Substitutions in a nanobody designed against peptide deformylase

The target was peptide deformylase: MALRNIRKYGDSVLRKKCREVEKIDERLVTLIKDMLETMYDADGVGLAAPQVGILKRLFIVDIGDGPLVFINPEILDTDGKQVDEEGCLSLPGKTEPVMRPNYVKARALNEKGEEFEIEAEELLARAILHEYDHLNGTLFIDRTTKK

The starting nanobody, numbered sequentially along its chain, was: EVQLVESGGGVVQPGGSLRLSCAASGFTFSDSVMHWVRQAPGKGPEWVSSIDGYGFIKLYADSVKGRFTISRDNSKNTLYLQMNSLRPEDTALYYCARTLGNDINSPSDLDAIDYSSQGTLVTVSS

In silico complex, binder last:
Amino acid sequence: MALRNIRKYGDSVLRKKCREVEKIDERLVTLIKDMLETMYDADGVGLAAPQVGILKRLFIVDIGDGPLVFINPEILDTDGKQVDEEGCLSLPGKTEPVMRPNYVKARALNEKGEEFEIEAEELLARAILHEYDHLNGTLFIDRTTKK
Amino acid sequence: EVQLVESGGGVVQPGGSLRLSCAASGFTFSDSVMHWVRQAPGKGPEWVSSIDGYGFIKLYADSVKGRFTISRDNSKNTLYLQMNSLRPEDTALYYCARTLGNDINSPSDLDAIDYSSQGTLVTVSS
Repeated sequence: MALRNIRKYGDSVLRKKCREVEKIDERLVTLIKDMLETMYDADGVGLAAPQVGILKRLFIVDIGDGPLVFINPEILDTDGKQVDEEGCLSLPGKTEPVMRPNYVKARALNEKGEEFEIEAEELLARAILHEYDHLNGTLFIDRTTKK
Repeated sequence: EVQLVESGGGVVQPGGSLRLSCAASGFTFSDSVMHWVRQAPGKGPEWVSSIDGYGFIKLYADSVKGRFTISRDNSKNTLYLQMNSLRPEDTALYYCARTLGNDINSPSDLDAIDYSSQGTLVTVSS
């Protein structure tokens, strides 16, 4: 297990669309563990695979209640609105107010390959949608209306 | 694969209203910034309006501000354009489009369109 280099704004990898994970093997499990260590070392609450240079549809989130692993996530529903500051480990020192839904329903596989659904609100909804955006090459600065 | 199919065009008198719809398939609709573009007879394409994936940020060309409203329903994978107070100069083929990038801060660049619908004709005349 090792810390991975977090790719920074300007790296083309952050703008590419990720491909689906085809199988959950030992390499993927090792990647997940490395991403968790990398996220915690950087005091982050989320990390997506492209931020460590891997173009797979995988992200992790931990807002204080333990890690959640999302493989091949789908956003099934969103509702409501919230505005709050966002930052990103790939854009150190940058924060912007971002409007997002305050509710999200998502479906994904966990690291054991088991399908799960989650309904999240507030900070967890924001974190899930932030990390999901990375899988499509979208950064939080894209969602603010700065002139 | 990716399909955008619009409907709702027709003939309307000046001052009238129409609502255009665009049904999307073959991609995750809610992930995409969506656009309406129009092309009047003998003219080049003109950007009309854009909306972000959540439906929170809506942008309009000056020629349609206050008269047109863009919206989306992500549960139905459908984009809409409500056109009110129609004028003869609004006569055009209207089509919906998706761009390569999802950055709402880069106003709709017609060169960035990667998929578009075939179009529905809106005619405003007596």

Structures and outcomes alike were computed, with a model's prediction deciding each comparison in place of an experiment.

The first candidate had lysine in place of the binder's Tyr54, which hydrogen-bonded to the target's Arg100 and lay against Arg100, Pro101 and Arg143. Predicted binding was far weaker, and the starting design remained the parent sequence. The model could not place the candidate reliably. Lysine probably suffered both from lacking a ring and from bringing positive charge near the arginines.

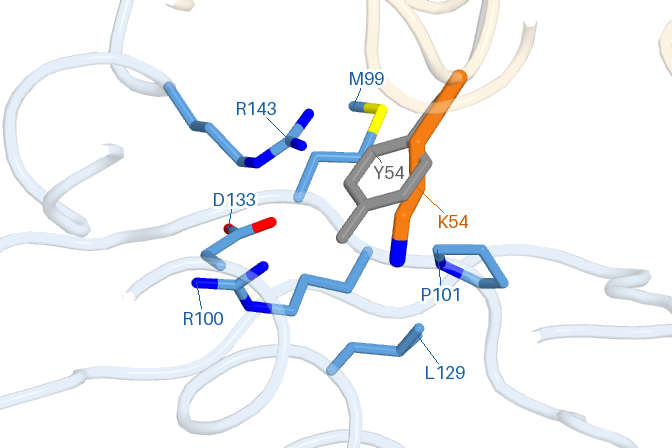
Lysine (orange) in place of Tyr54 (gray), overlaid on the parent pose, with target residues including Arg100, Pro101 and Arg143 in blue. Dashes in these pictures mark polar contacts in a single prediction; a bond that most other predictions lack is treated as absent in the text.

Histidine was tried in place of Ile104, which only grazed the target's Asp142. This candidate was less likely to bind, by the model. It had no dependable pose, and so slight an original contact did not explain the loss.

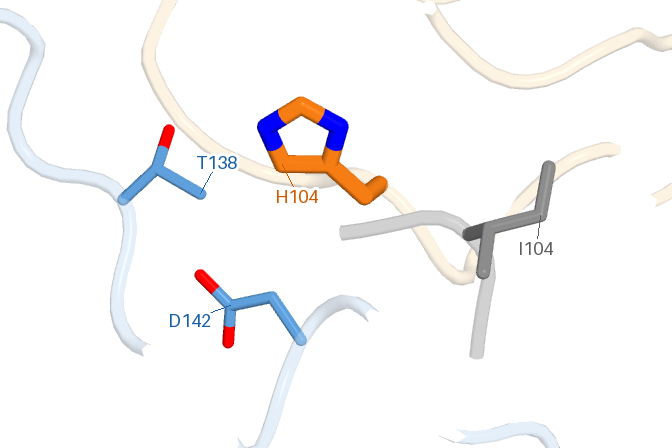
Histidine in place of Ile104, overlaid on the parent pose near target Thr138 and Asp142.

Isoleucine took the place of Asn105, which hydrogen-bonded to the target backbone at Ile141, Thr144 and Lys146 and rested on Thr145. Predicted binding fell steeply. No clear arrangement emerged, plausibly because a hydrocarbon side chain cannot supply an amide's hydrogen bonds.

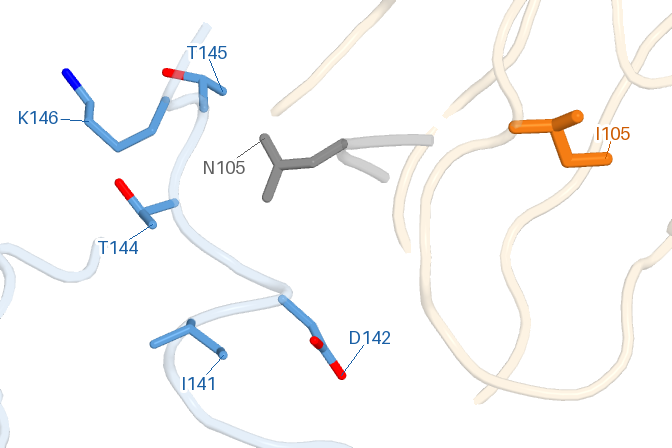
Isoleucine in place of Asn105, overlaid on the parent pose near target Ile141, Thr144 and Lys146.

Next came tyrosine in place of Ser32, which had no consistent contact with the target. Predicted binding was stronger, and the substitution entered the parent sequence. Tyr32 hydrogen-bonded to the target's Lys17, although the binder's Asn105 no longer rested on Thr145. The longer side chain apparently spanned a gap that serine could not.

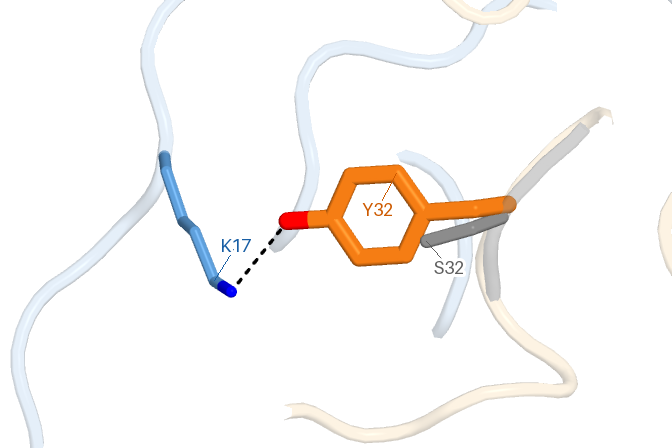
Tyrosine in place of Ser32, with target Lys17.

Asparagine was put in place of Asp31, which hydrogen-bonded to Tyr132 and Asn136 in a helical part of the target and leaned on that tyrosine. The model rated binding far less likely and gave no trustworthy pose. Since asparagine keeps nearly the same shape, aspartate's charge or its ability to accept hydrogen bonds probably mattered.

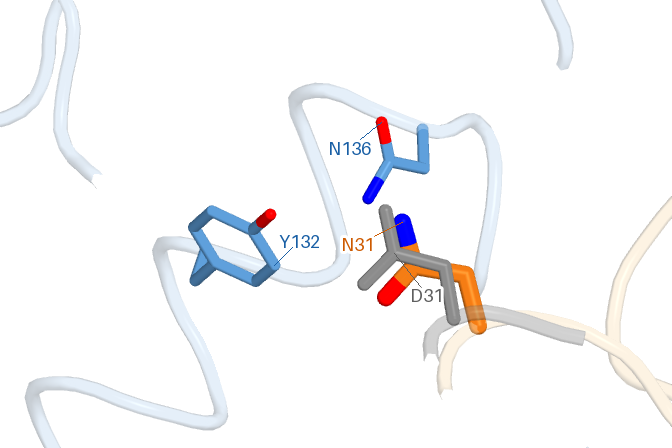
Asparagine in place of Asp31, with target Tyr132 and Asn136.

Another candidate carried histidine in place of Tyr54, the partner of the target's Arg100, Pro101 and Arg143. Predicted binding was much weaker, and the placement was uncertain. A smaller aromatic ring seemed insufficient, perhaps for want of tyrosine's reach and hydroxyl group.

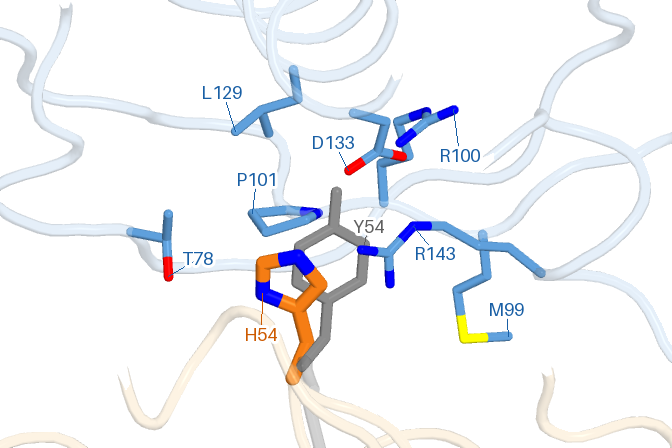
Histidine in place of Tyr54, overlaid on the parent pose near target Arg100, Pro101 and Arg143.

Leucine in place of Phe56 came together with serine in place of Ile57. Phe56 had lain across the target's Lys81, Met99, Arg100 and Pro101, and Ile57 against Thr145. The pair made binding more likely, by the model, and both were carried forward. Leu56 kept the same partners, while Ser57 merely brushed Met99 and Arg143. The binder's Tyr54 also gained contact with the target's Leu129, and Ile104 with Arg143. Smaller side chains may have let the surfaces settle closer, but this candidate could not separate the two effects.

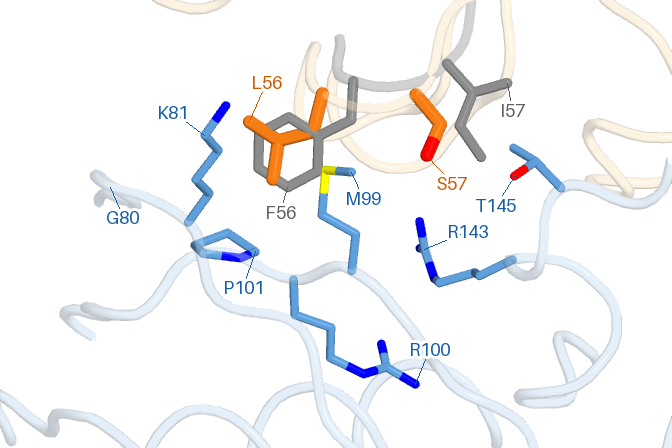
Leucine and serine in place of Phe56 and Ile57, with target Lys81, Met99, Arg100, Pro101, Arg143 and Thr145.

Phenylalanine then returned in place of Leu56, on the target patch around Met99, along with methionine in place of Pro107, which had no stable target contact. Predicted binding weakened, and neither was kept. Phe56 touched the same residues as leucine, and Met107 found no lasting partner. Elsewhere, Tyr54 lost the target's Leu129, Asn102 lost a hydrogen bond to Thr138, and Ile104 lost a backbone hydrogen bond to Asp142. The bulkier ring may have shifted the binder, though removing proline could also have loosened its loop.

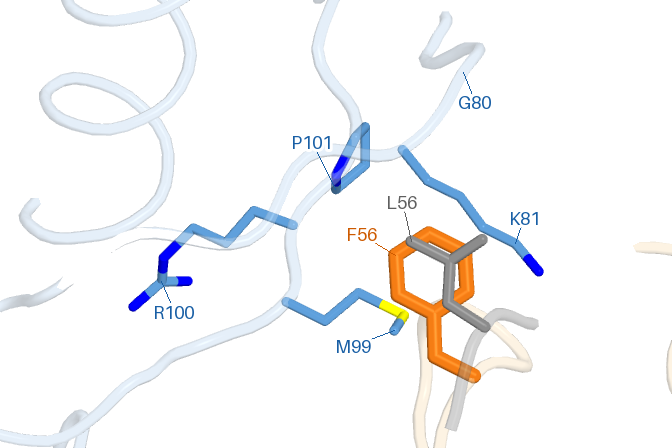
Phenylalanine in place of Leu56, with target Lys81, Met99, Arg100 and Pro101.

Asparagine was tried in place of Val33, which made no persistent contact with the target. With stronger predicted binding, this candidate became the parent sequence. Asn33 made no steady contact either, but the binder's Leu100 now met the target's Lys17 and Asn136, and the Gly101 backbone hydrogen-bonded to Arg15. The binder's Asp103 also no longer held its negative charge close to the target's Asp142, while Asn102 lost its bond to Thr138 and Ile104 its contact with Arg143. The benefit was probably indirect, arising from a repositioned binder loop.

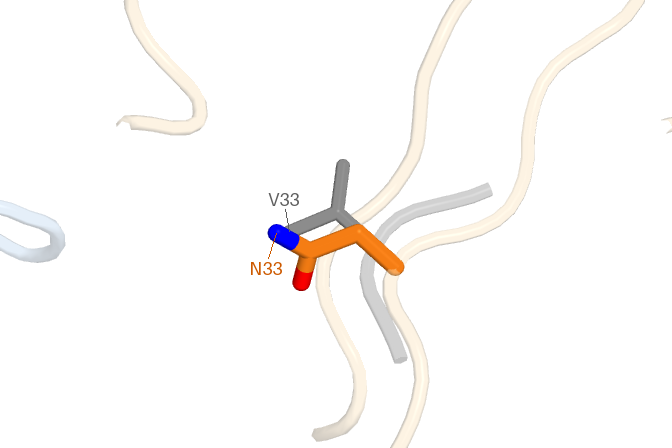
Asparagine in place of Val33, with no target residue near enough to draw.

Isoleucine was restored in place of Ser57, which lightly touched the target's Met99. Predicted binding was about the same, so serine stayed. Ile57 skimmed the target's Arg143 and Thr145, and Ile104 regained Arg143, but the recent Leu100 and Gly101 contacts vanished and Asp103 again approached the like charge of Asp142. This tolerance suggested that Leu56 had mattered more in the earlier pairing with Ser57.

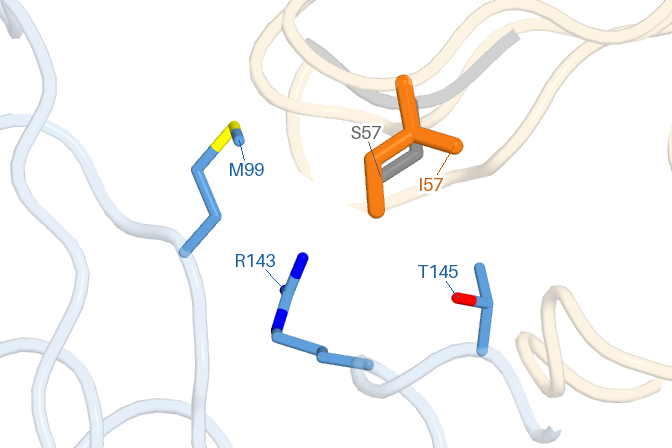
Isoleucine in place of Ser57, with target Met99, Arg143 and Thr145.

Glutamine in place of Asp31 was combined with tryptophan in place of Tyr54. The aspartate had bonded to the target's Tyr132 and Asn136, and the tyrosine had sat among Arg100, Pro101, Leu129 and Arg143. By the model, this candidate was far less likely to bind. Its pose was unresolved, and either larger side chain could have spoiled the fit.

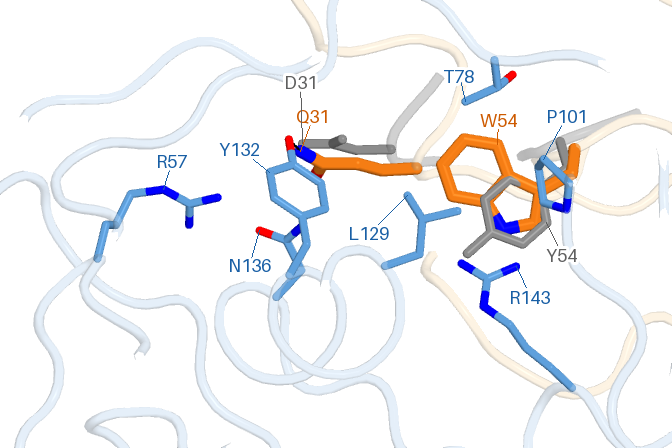
Glutamine and tryptophan in place of Asp31 and Tyr54, with target Pro101, Leu129, Tyr132, Asn136 and Arg143.

Leucine went in place of Asp31, the hydrogen-bond partner of the target's Tyr132 and Asn136. Predicted binding dropped sharply, leaving no reliable structure. Leucine branches much as aspartate does but is nonpolar, so it presumably left those target groups unsatisfied.

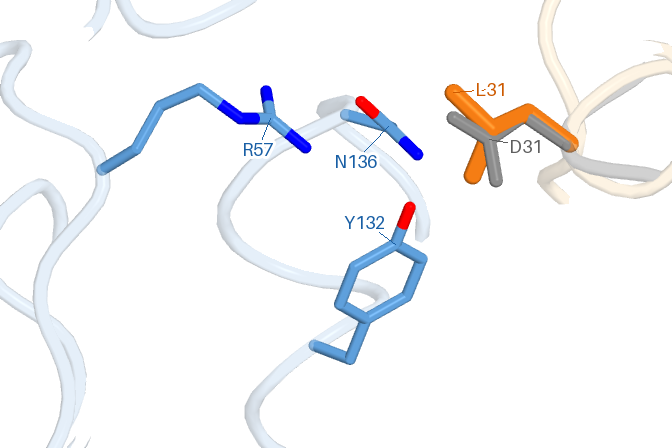
Leucine in place of Asp31, overlaid on the parent pose near target Arg57, Tyr132 and Asn136.

Serine was put in place of Asn105, which by then hydrogen-bonded to the target backbone at Thr144. Binding became less likely, by the model. Ser105 held no regular contact, and the backbone bond between neighboring Ile104 and the target's Asp142 also disappeared. Serine was probably too short to secure this stretch of loop.

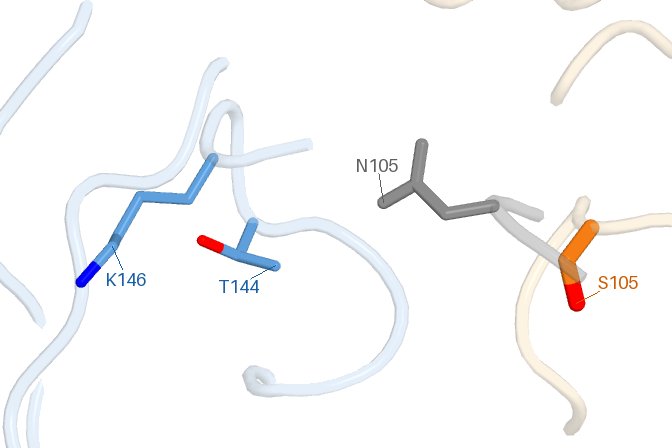
Serine in place of Asn105, with target Thr144 and Lys146.

Lysine in place of Tyr54 was tried again, now that the ring touched the target's Leu129 as well as Arg100, Pro101 and Arg143. Predicted binding was far weaker, with no settled pose. The intervening substitutions had apparently not made this site any more hospitable to lysine.

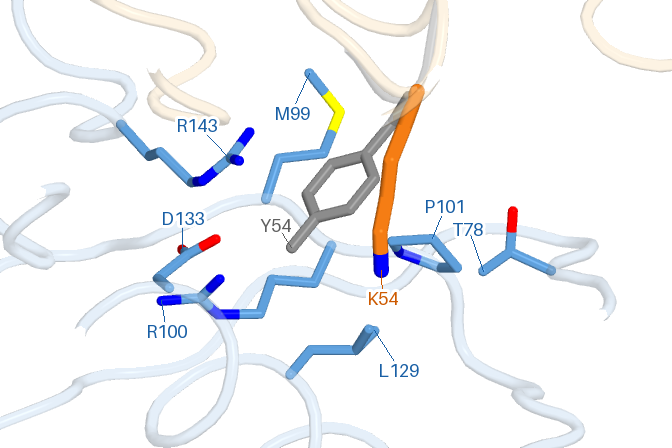
Lysine in place of Tyr54, overlaid on the parent pose near target Arg100, Leu129 and Arg143.

Methionine took the place of Asp31, opposite the target's Tyr132 and Asn136. The model judged binding much less likely and could not position the candidate with confidence. Flexibility seemed to be no replacement for a carboxylate.

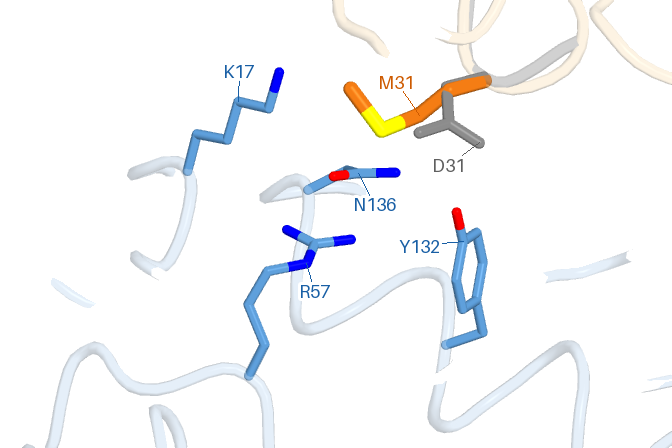
Methionine in place of Asp31, overlaid on the parent pose near target Tyr132 and Asn136.

One candidate joined lysine in place of Tyr54 with asparagine in place of Gly101. The tyrosine had hydrogen-bonded to the target's Arg100, and the glycine backbone to Arg15. A large loss of predicted binding followed, without a credible pose. Lysine alone had already caused such a loss, so little could be inferred about Asn101.

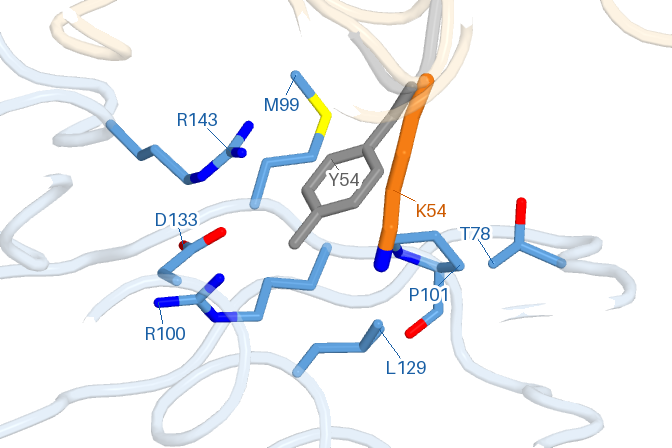
Lysine in place of Tyr54, overlaid on the parent pose near target Arg100, Pro101 and Arg143.

Lysine in place of Asp52 accompanied tyrosine in place of Gly101. Asp52 had formed a salt bridge with the target's Arg143, and Gly101 its backbone bond with Arg15. Predicted binding was far weaker, and the complex was poorly defined. Charge reversal beside the arginine was a plausible cause, as was crowding by tyrosine, but neither was tested alone.

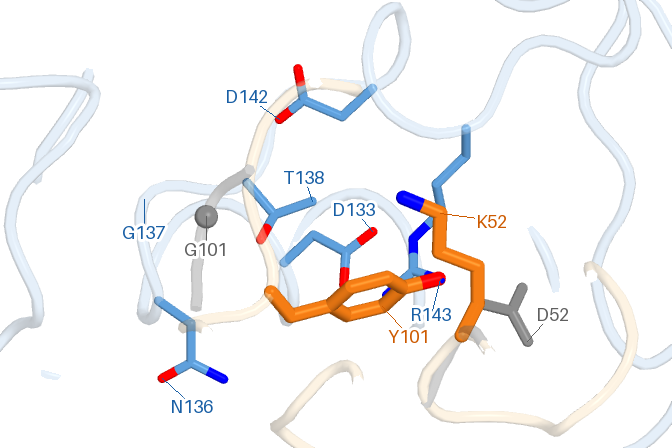
Lysine and tyrosine in place of Asp52 and Gly101, overlaid on the parent pose near target Asn136, Thr138 and Arg143.

Serine was tried in place of Asn102, which made only glancing contact with the target's Asp142. Predicted binding was essentially unchanged, and the parent sequence stood. Ser102 touched Asp142 just as lightly, suggesting that neither side chain contributed much.

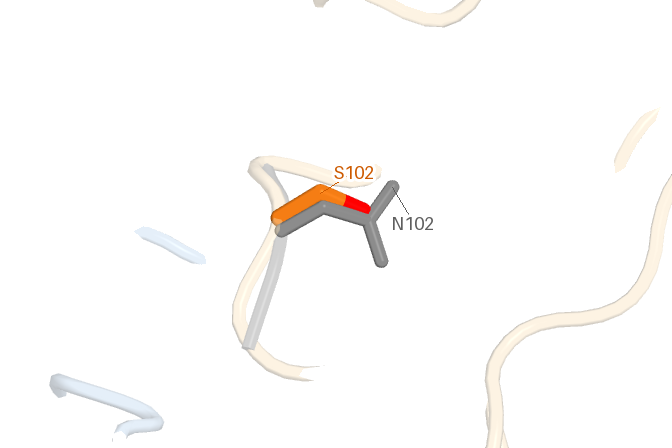
Serine in place of Asn102, with no target residue near enough to draw.

The best design carried Tyr32, Asn33, Leu56 and Ser57, had a confidently modelled interface, and was predicted to bind far more strongly than the start. Its sequence was: EVQLVESGGGVVQPGGSLRLSCAASGFTFSDYNMHWVRQAPGKGPEWVSSIDGYGLSKLYADSVKGRFTISRDNSKNTLYLQMNSLRPEDTALYYCARTLGNDINSPSDLDAIDYSSQGTLVTVSS

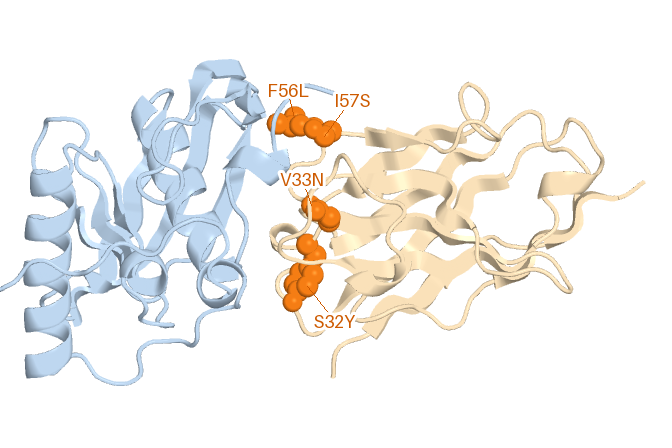
The final complex, with the target pale blue, the binder pale orange and the side chains that differ from the start as orange spheres.

The predictions favored a binder with aspartate at 31, facing the target's Tyr132 and Asn136, and tyrosine at 54, among Arg100, Pro101, Leu129 and Arg143. They also favored asparagine at 105 to reach the target backbone, isoleucine over histidine at 104, and probably a compact hydrophobic leucine at 56. The binder's Asp52 salt bridge and Gly101 backbone bond appeared worth preserving, though neither was tested separately. Tyr32 and Asn33 each strengthened predicted binding without being among the final steady contacts, while positions 57 and 102 tolerated the alternatives tried. The changes to avoid were positive charge facing the target's arginines, loss of the carboxylate at 31, replacement of the phenol ring at 54, and a short or nonpolar side chain at 105.